# Reshaping a nanobody against a Salmonella DUF4376 protein

The target is a DUF4376 domain-containing protein from *Salmonella enterica*.

Target sequence: EIFADLKSGKYGEVKPFTVTPEMLTAAKAAKRAQINAWRDAQENGRTTCTYNGNTYDADKQSKYRLDDVIEAGGLPDGVKWTDARNNDIALSLSDLKALKKIMVVAMAIQGGKIHERQRRMKEDVDAMTDYKTVQNYIVGWGNTNGNG

Starting nanobody, numbered sequentially: EVQLLESGGGLVQPGGSLRLSCAASGRTLSIFDIGWFRQAPGKGREFVATISRRGDSTYYGDSVKGRFTISRDNSKNTAYLQMNSLRAEDTAVYYCAALNPFSKKIPDPGKYAYWGQGTQVTVSS

The two are predicted to dock like this:
Amino acid sequence: EIFADLKSGKYGEVKPFTVTPEMLTAAKAAKRAQINAWRDAQENGRTTCTYNGNTYDADKQSKYRLDDVIEAGGLPDGVKWTDARNNDIALSLSDLKALKKIMVVAMAIQGGKIHERQRRMKEDVDAMTDYKTVQNYIVGWGNTNGNG
Amino acid sequence: EVQLLESGGGLVQPGGSLRLSCAASGRTLSIFDIGWFRQAPGKGREFVATISRRGDSTYYGDSVKGRFTISRDNSKNTAYLQMNSLRAEDTAVYYCAALNPFSKKIPDPGKYAYWGQGTQVTVSS
């Protein structure tokens, strides 16, 4: 009874469960590109960690600086580390080593959350069979609190 | 434990050039962003330039931009300030200083933990 090409081809006012394979494929590719852009933005975003009541930046530049300072034997007397809230904190060599461990863990946890979320979104989109559903898919953390 | 020592100051005519050096001892300079400040008589310390610890970023005060170049050689534990096209208003005591790690307030002398003794630069005809 339903005629796929009656008046405006198969894409008229009726939204069939099978839009052309080409249209669905293109919509999925566009959505996956949005997911990749979201992932890249999250990976370039700021992550923090907490040590002894202070919040520190937890990113690659902070880790590299910590590695260098630890290798040099710690901060010289009077030199302080500026935390994420612009407080100047005296840190011993043992503090720096402890902070590094916490920082590395925080970075790894956040990276894992970002990876798993983008993978889940791509799996959701790949399993869709409805063009409109793909277009309306919301990229982001949603209600699954994945922020760090 | 970090000691900074400036050298290369002196008397020079307008339009001349000087190269200042900031040598560190005690600890490696490679963990610090390094800045230069200057202080003319009756004035506060003026920010001149800063170079990142790896040497890949530089920042200059407006009054010296285009005339001064900051550089560093971590293998020699030394930072440099090349001063070209010198003017009478460049006359000052020049200080090098080591910035607290991750400070974002580069022109603020209060964020620098170690300072050299200073070297006098006098530009006079």

All structures and effects on binding are computed by a model rather than measured.

## Trial 1

Problem: In the nanobody's CDR3, Pro101 rests on target Val79 and Trp81 and hydrogen-bonds to Thr82, while Lys111 forms a salt bridge with target Asp88. What does P101V+K111Y do?

Solution: It is predicted to destabilize the complex, so the start remains the working design. No reliable pose emerges, but losing proline's rigidity or lysine's charge could be responsible.

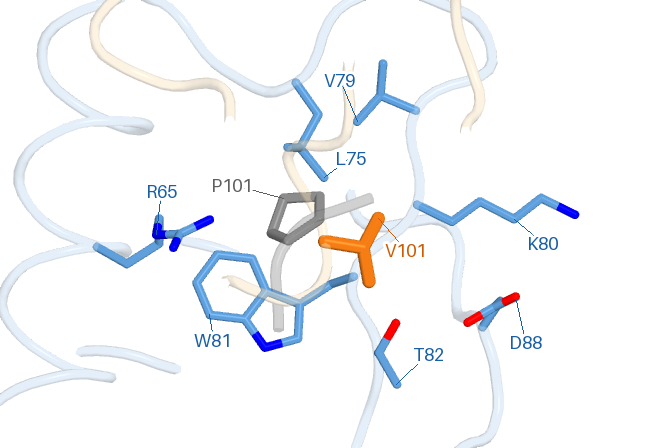
P101V overlaid on the earlier pose near target Val79 and Trp81, with the old side chain gray, the new orange and target residues blue. Only one of the repeated predictions is pictured each time, with dashes for its possible hydrogen bonds; the text goes by what most predictions agree on, which may be fewer bonds.

## Trial 2

Problem: In CDR3, Asn100 hydrogen-bonds to the backbone of target Lys80; Tyr114 does likewise with target Asp77 and touches Pro76 and Val79. How does N100L+Y114W fare?

Solution: Destabilization is predicted, and both swaps are dropped. The pose is uncertain, though leucine's side chain cannot supply asparagine's hydrogen bond.

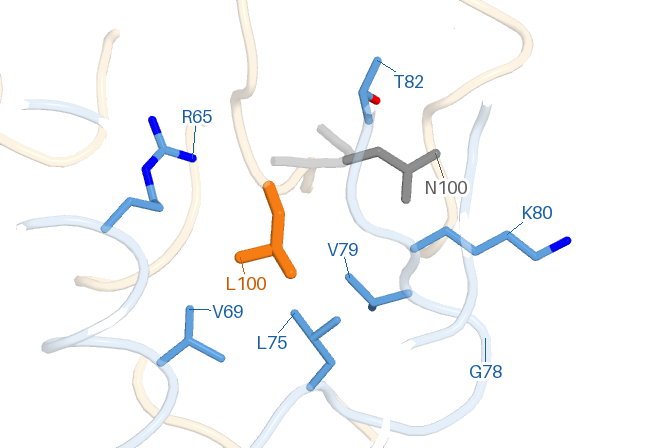
N100L overlaid on the earlier pose, near target Val79 and Lys80.

## Trial 3

Problem: CDR1's Phe32 touches target Pro76 and Val79, and its neighbor Asp33 pairs with target Arg65. CDR3's Phe102 lies against target Gln61, Ser62, Arg65 and Trp81. What follows from F32I+D33P+F102Y?

Solution: The trio is predicted to destabilize the complex and is discarded. Proline cannot keep the salt bridge, but without a dependable pose the cause stays open.

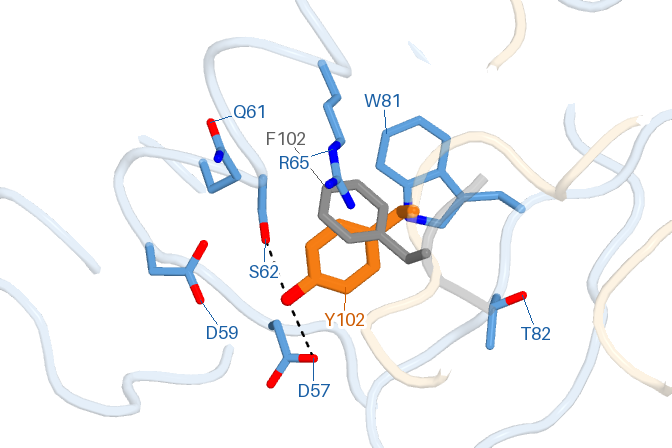
F102Y near target Gln61, Ser62, Arg65 and Trp81.

## Trial 4

Problem: F102G removes the CDR3 ring lying against target Gln61, Ser62, Arg65 and Trp81. What happens?

Solution: This swap is predicted to stabilize the complex greatly and enters the working design. Gly102 makes little contact and some hydrogen bonds elsewhere disappear, but Pro101 now reaches target Arg65 and Leu75, and Ser103 meets target Thr82. Glycine's small size or flexibility probably lets the loop settle better.

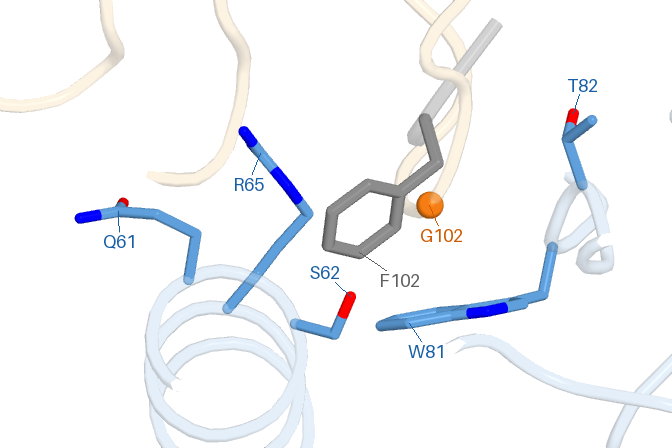
F102G beside target Arg65, Trp81 and Thr82.

## Trial 5

Problem: CDR2's Arg53 bonds with target Asp68 and the Tyr64 backbone, and presses against the similarly charged Arg65. CDR3's Ser103 touches target Thr82. What does R53Q+S103D change?

Solution: Predicted to stabilize the complex, both swaps carry forward. Gln53 hydrogen-bonds to target Asp68 without repelling Arg65. Asp103 hydrogen-bonds to target Ser62 and the backbones of Asp57, Thr82 and Ala84, despite Asp57's like charge. Either change could supply the gain.

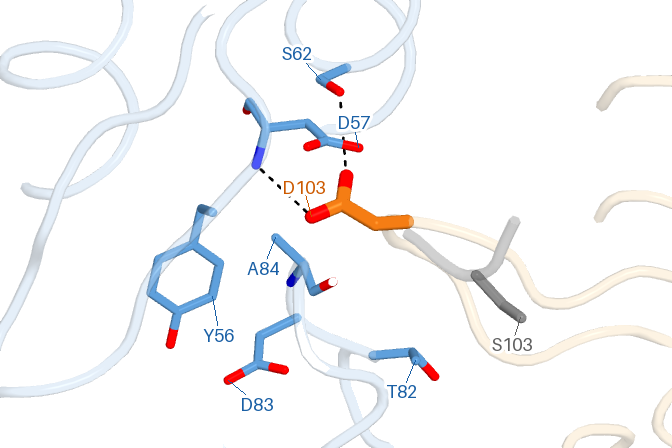
S103D among target Asp57, Ser62, Thr82 and Ala84.

## Trial 6

Problem: In CDR3, Gly102 grazes target Arg65, Trp81 and Thr82, while Lys105 rests on target Asn86. How does G102A+K105R compare?

Solution: Strong destabilization is predicted, so the working design stands. Arg105 finds no lasting partner, and Asp103 loses its backbone bond to target Thr82. Even a methyl at 102 may disturb the loop, though the arginine could also be responsible.

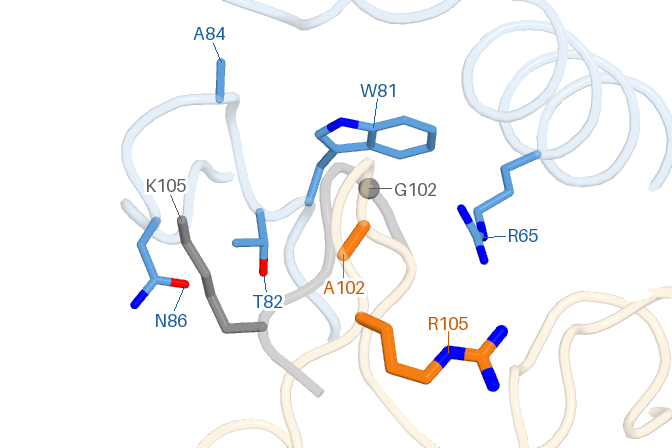
G102A+K105R near target Trp81, Thr82 and Asn86.

## Trial 7

Problem: Beside the lightly engaged Gly102, CDR3's Asp103 hydrogen-bonds to target Asp57, Ser62, Thr82 and Ala84. What about G102P+D103S?

Solution: The pair is predicted to destabilize the complex and is set aside. Pro102 contacts target Trp81 and Thr82, but Ser103 merely touches target Thr82, without those hydrogen bonds. Proline may restrict the backbone shape they require.

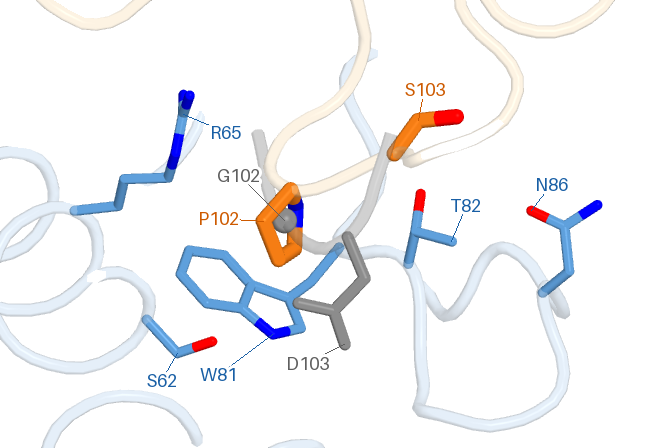
G102P+D103S near target Trp81 and Thr82, with the old binder overlaid on the new pose.

## Trial 8

Problem: CDR1's Phe32 now leans on target Val79. What is the effect of F32L?

Solution: The swap is predicted to destabilize the complex sharply and is rejected. Leu32 hardly reaches target Val79, the pose shifts, and Asp103 loses its contacts with target Asp57. In this design, the ring seems to help position the nanobody.

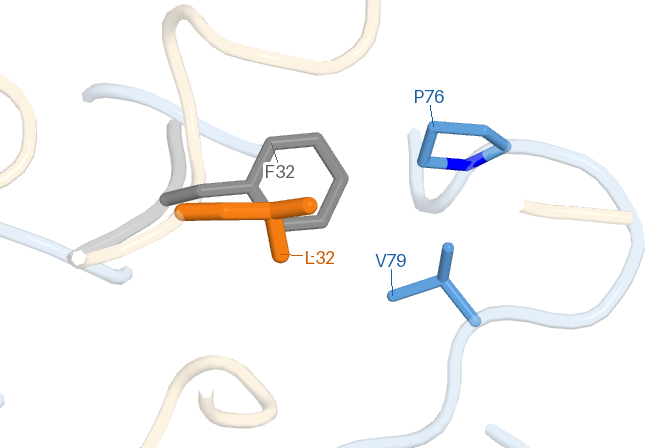
F32L beside target Pro76 and Val79.

## Trial 9

Problem: CDR2's Gln53 contacts target Arg65 and Asp68. In CDR3, the hydrogen-bonded Asp103 sits near target Asp57, and Lys104 against target Arg65. What does Q53S+D103S+K104L do?

Solution: Together they are predicted to stabilize the complex, giving a new working design. Ser53 and Leu104 only brush the target, while Ser103 hydrogen-bonds to target Asp57 and the backbones of Thr82 and Asp83. Removing like-charge pairings at 103 and 104 plausibly helps, although no swap is isolated.

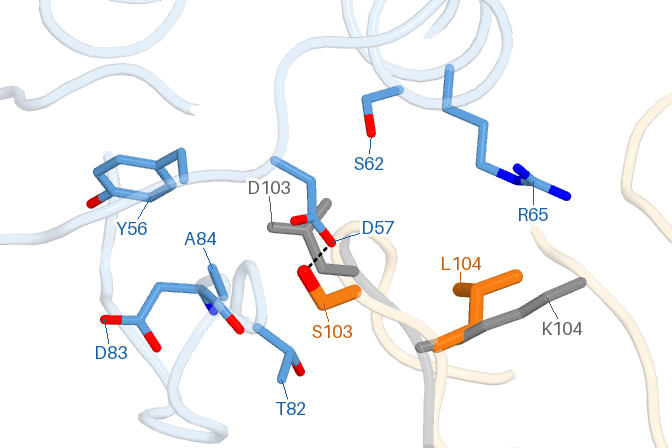
D103S+K104L near target Asp57, Arg65 and Thr82.

## Trial 10

Problem: In CDR3, Gly102 skims target Trp81 and Thr82, and Lys105 touches target Asn86. How does G102F+K105Q fare?

Solution: A large destabilization is predicted, and neither swap stays. The model cannot place this variant reliably, but the result agrees with trial 4, where removing the same ring helps.

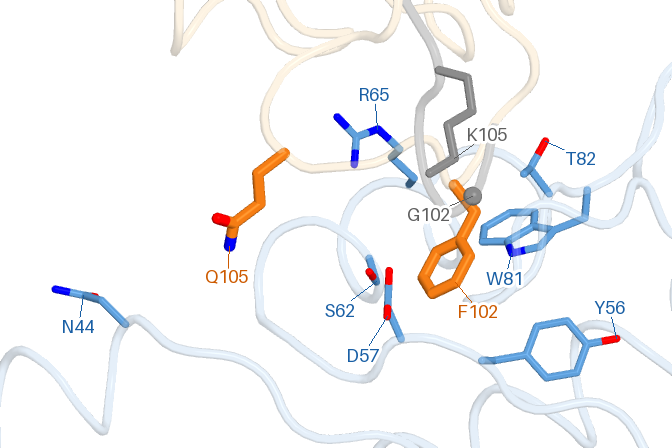
G102F+K105Q near target Arg65, Trp81 and Thr82.

## Trial 11

Problem: CDR2's Arg54 lies on target Tyr64 and forms a salt bridge with Asp68; CDR3's Gly102 skims target Trp81 and Thr82. What follows from R54N+G102T?

Solution: These swaps are predicted to destabilize the complex severely and are dropped. With no trustworthy pose, a lost salt bridge and crowding by branched threonine both remain possible causes.

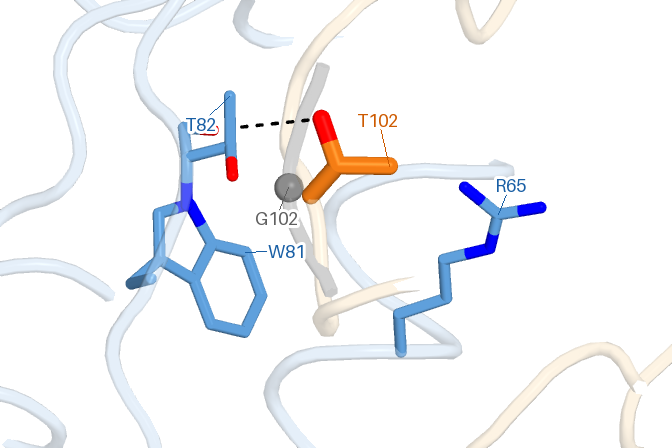
G102T beside target Arg65, Trp81 and Thr82.

## Trial 12

Problem: CDR1's Ser30 has no consistent contact with the target. What does S30F bring?

Solution: It brings strong predicted destabilization and is not kept. Phe30 reaches target Ala72, but the pose shifts, separating Arg27 from target Pro76 and Ile31 from target Asp68. Accommodating the ring apparently costs more than its contact returns.

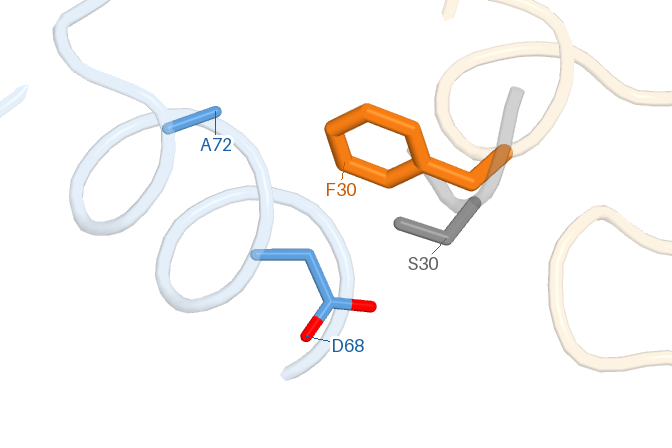
S30F near target Asp68 and Ala72.

## Trial 13

Problem: CDR1's Arg27 touches target Pro76. In CDR3, Ser103 hydrogen-bonds to target Asp57, Thr82 and Asp83, and Lys105 meets target Asn86. What happens with R27M+S103G+K105Y?

Solution: The set is predicted to destabilize the complex greatly, leaving the working design unchanged. In a shifted pose, Met27 has no steady partner, Gly103's backbone bonds to target Arg65, and Tyr105 grazes that same residue. Losing several anchors together probably explains the result.

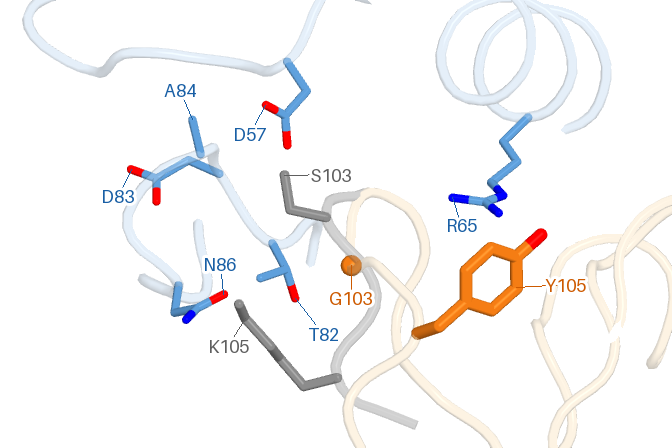
S103G+K105Y near target Asp57, Arg65, Thr82 and Asn86.

## Trial 14

Problem: CDR1's Phe32 covers target Pro76 and Val79. CDR3's Pro101 touches target Leu75 and Trp81 and pairs with Thr82's backbone. How does F32M+P101T compare?

Solution: Marked destabilization is predicted, so both are discarded. Met32 retains only target Val79. Thr101 adds a backbone bond to target Lys80 but leaves Leu75, and binder Ser103 loses contacts. Extra hydrogen bonding may not compensate for poorer nonpolar fit.

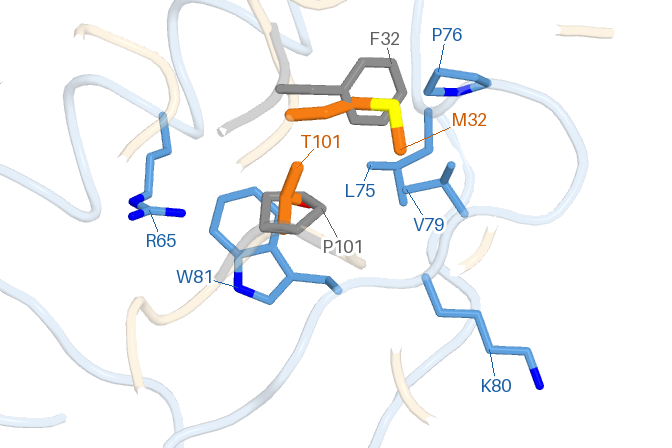
F32M+P101T among target Leu75, Val79, Lys80 and Trp81.

## Trial 15

Problem: In CDR3, Lys111 hydrogen-bonds to target Asn86 and pairs with Asp88, while Ala113 touches target Val79. What does K111P+A113L do?

Solution: The pair is predicted to destabilize the complex heavily and is rejected. Pro111 scarcely meets target Asn86. Leu113 keeps target Val79, but Tyr114 loses it. The missing salt bridge, crowding by leucine, or both could account for this.

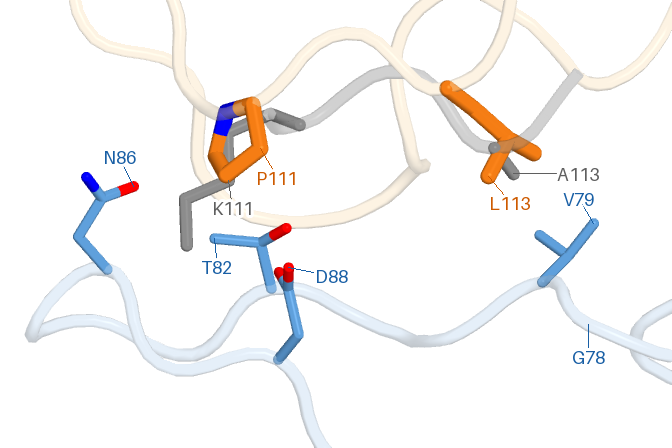
K111P+A113L near target Val79, Asn86 and Asp88.

## Trial 16

Problem: CDR2's Ser52 lightly touches target Tyr64 and Arg65; CDR3's Asn100 bonds to the backbone of target Lys80. What about S52Y+N100W?

Solution: Predicted to destabilize the complex strongly, neither carries forward. Tyr52 reaches target Gln61, and Trp100 spreads over target Gly78, Val79 and Lys80 without the hydrogen bond. Binder Ala113 and Tyr114 lose contacts, suggesting that the added bulk displaces them.

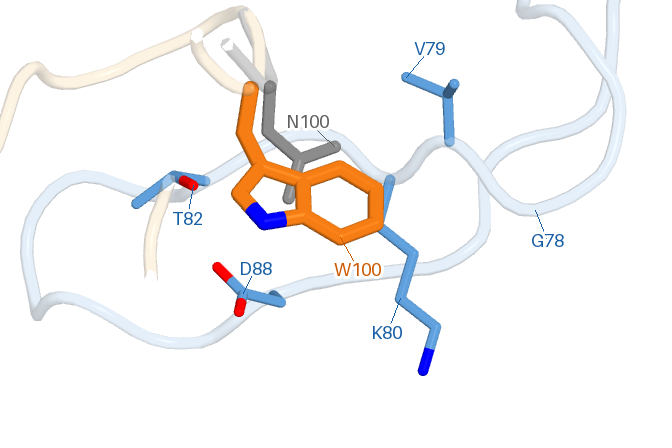
N100W beside target Gly78, Val79 and Lys80.

## Trial 17

Problem: CDR1's Phe32 touches target Pro76 and Val79. CDR3's Tyr114 also touches target Val79 and bonds to Asp77's backbone. How does F32L+Y114L fare?

Solution: The pair is predicted to stabilize the complex and joins the working design. Both leucines contact target Val79, while framework Val2 gains target Pro76 and Ile31 gains target Ala72. F32L alone loses in trial 8, so shrinking both residues may permit joint repacking, though the swaps from trial 9 could also matter.

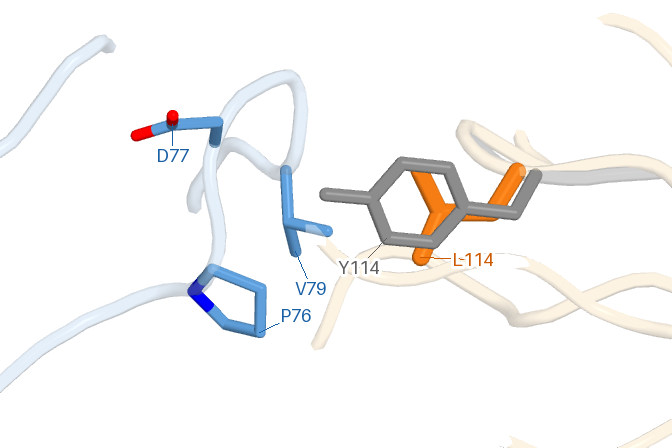
Y114L near target Pro76, Asp77 and Val79.

## What the predictions favor

The best design comes from trial 17 and carries F32L+R53S+F102G+K104L+Y114L. Its complex is predicted to be far more stable than the starting one.

Final sequence: EVQLLESGGGLVQPGGSLRLSCAASGRTLSILDIGWFRQAPGKGREFVATISSRGDSTYYGDSVKGRFTISRDNSKNTAYLQMNSLRAEDTAVYYCAALNPGSLKIPDPGKYALWGQGTQVTVSS

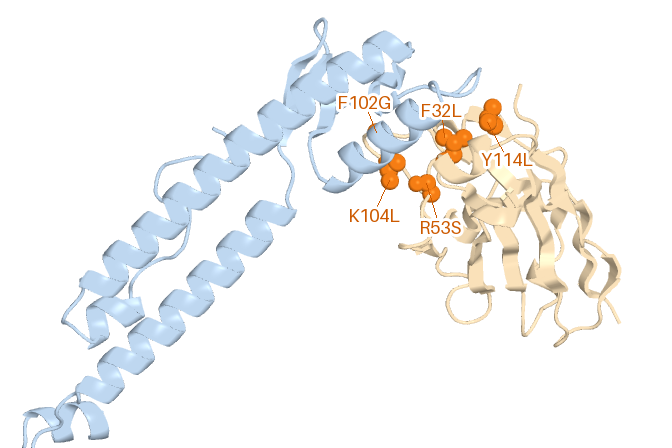
The final complex, with the target pale blue, the binder pale orange and side chains that differ from the start as orange spheres.

The predictions favor a CDR3 that pairs with the backbone of target Thr82, using proline at 101, glycine at 102 and a small hydrogen-bonding residue at 103. Only the glycine's benefit is isolated by a single swap. Nonpolar binder residues at 32, 113 and 114 surround target Val79, with Val2 and Ile31 on target Pro76.

The favored designs also keep complementary polar partners: Asp33 with target Arg65, Arg54 with target Asp68, Lys111 with target Asp88, and Asn100 with the backbone of target Lys80.

The predictions argue against a large ring at binder position 30 and against shrinking 32 alone. Less directly, they discourage added bulk at 100 or 102 and like charges beside target Asp57 and Arg65.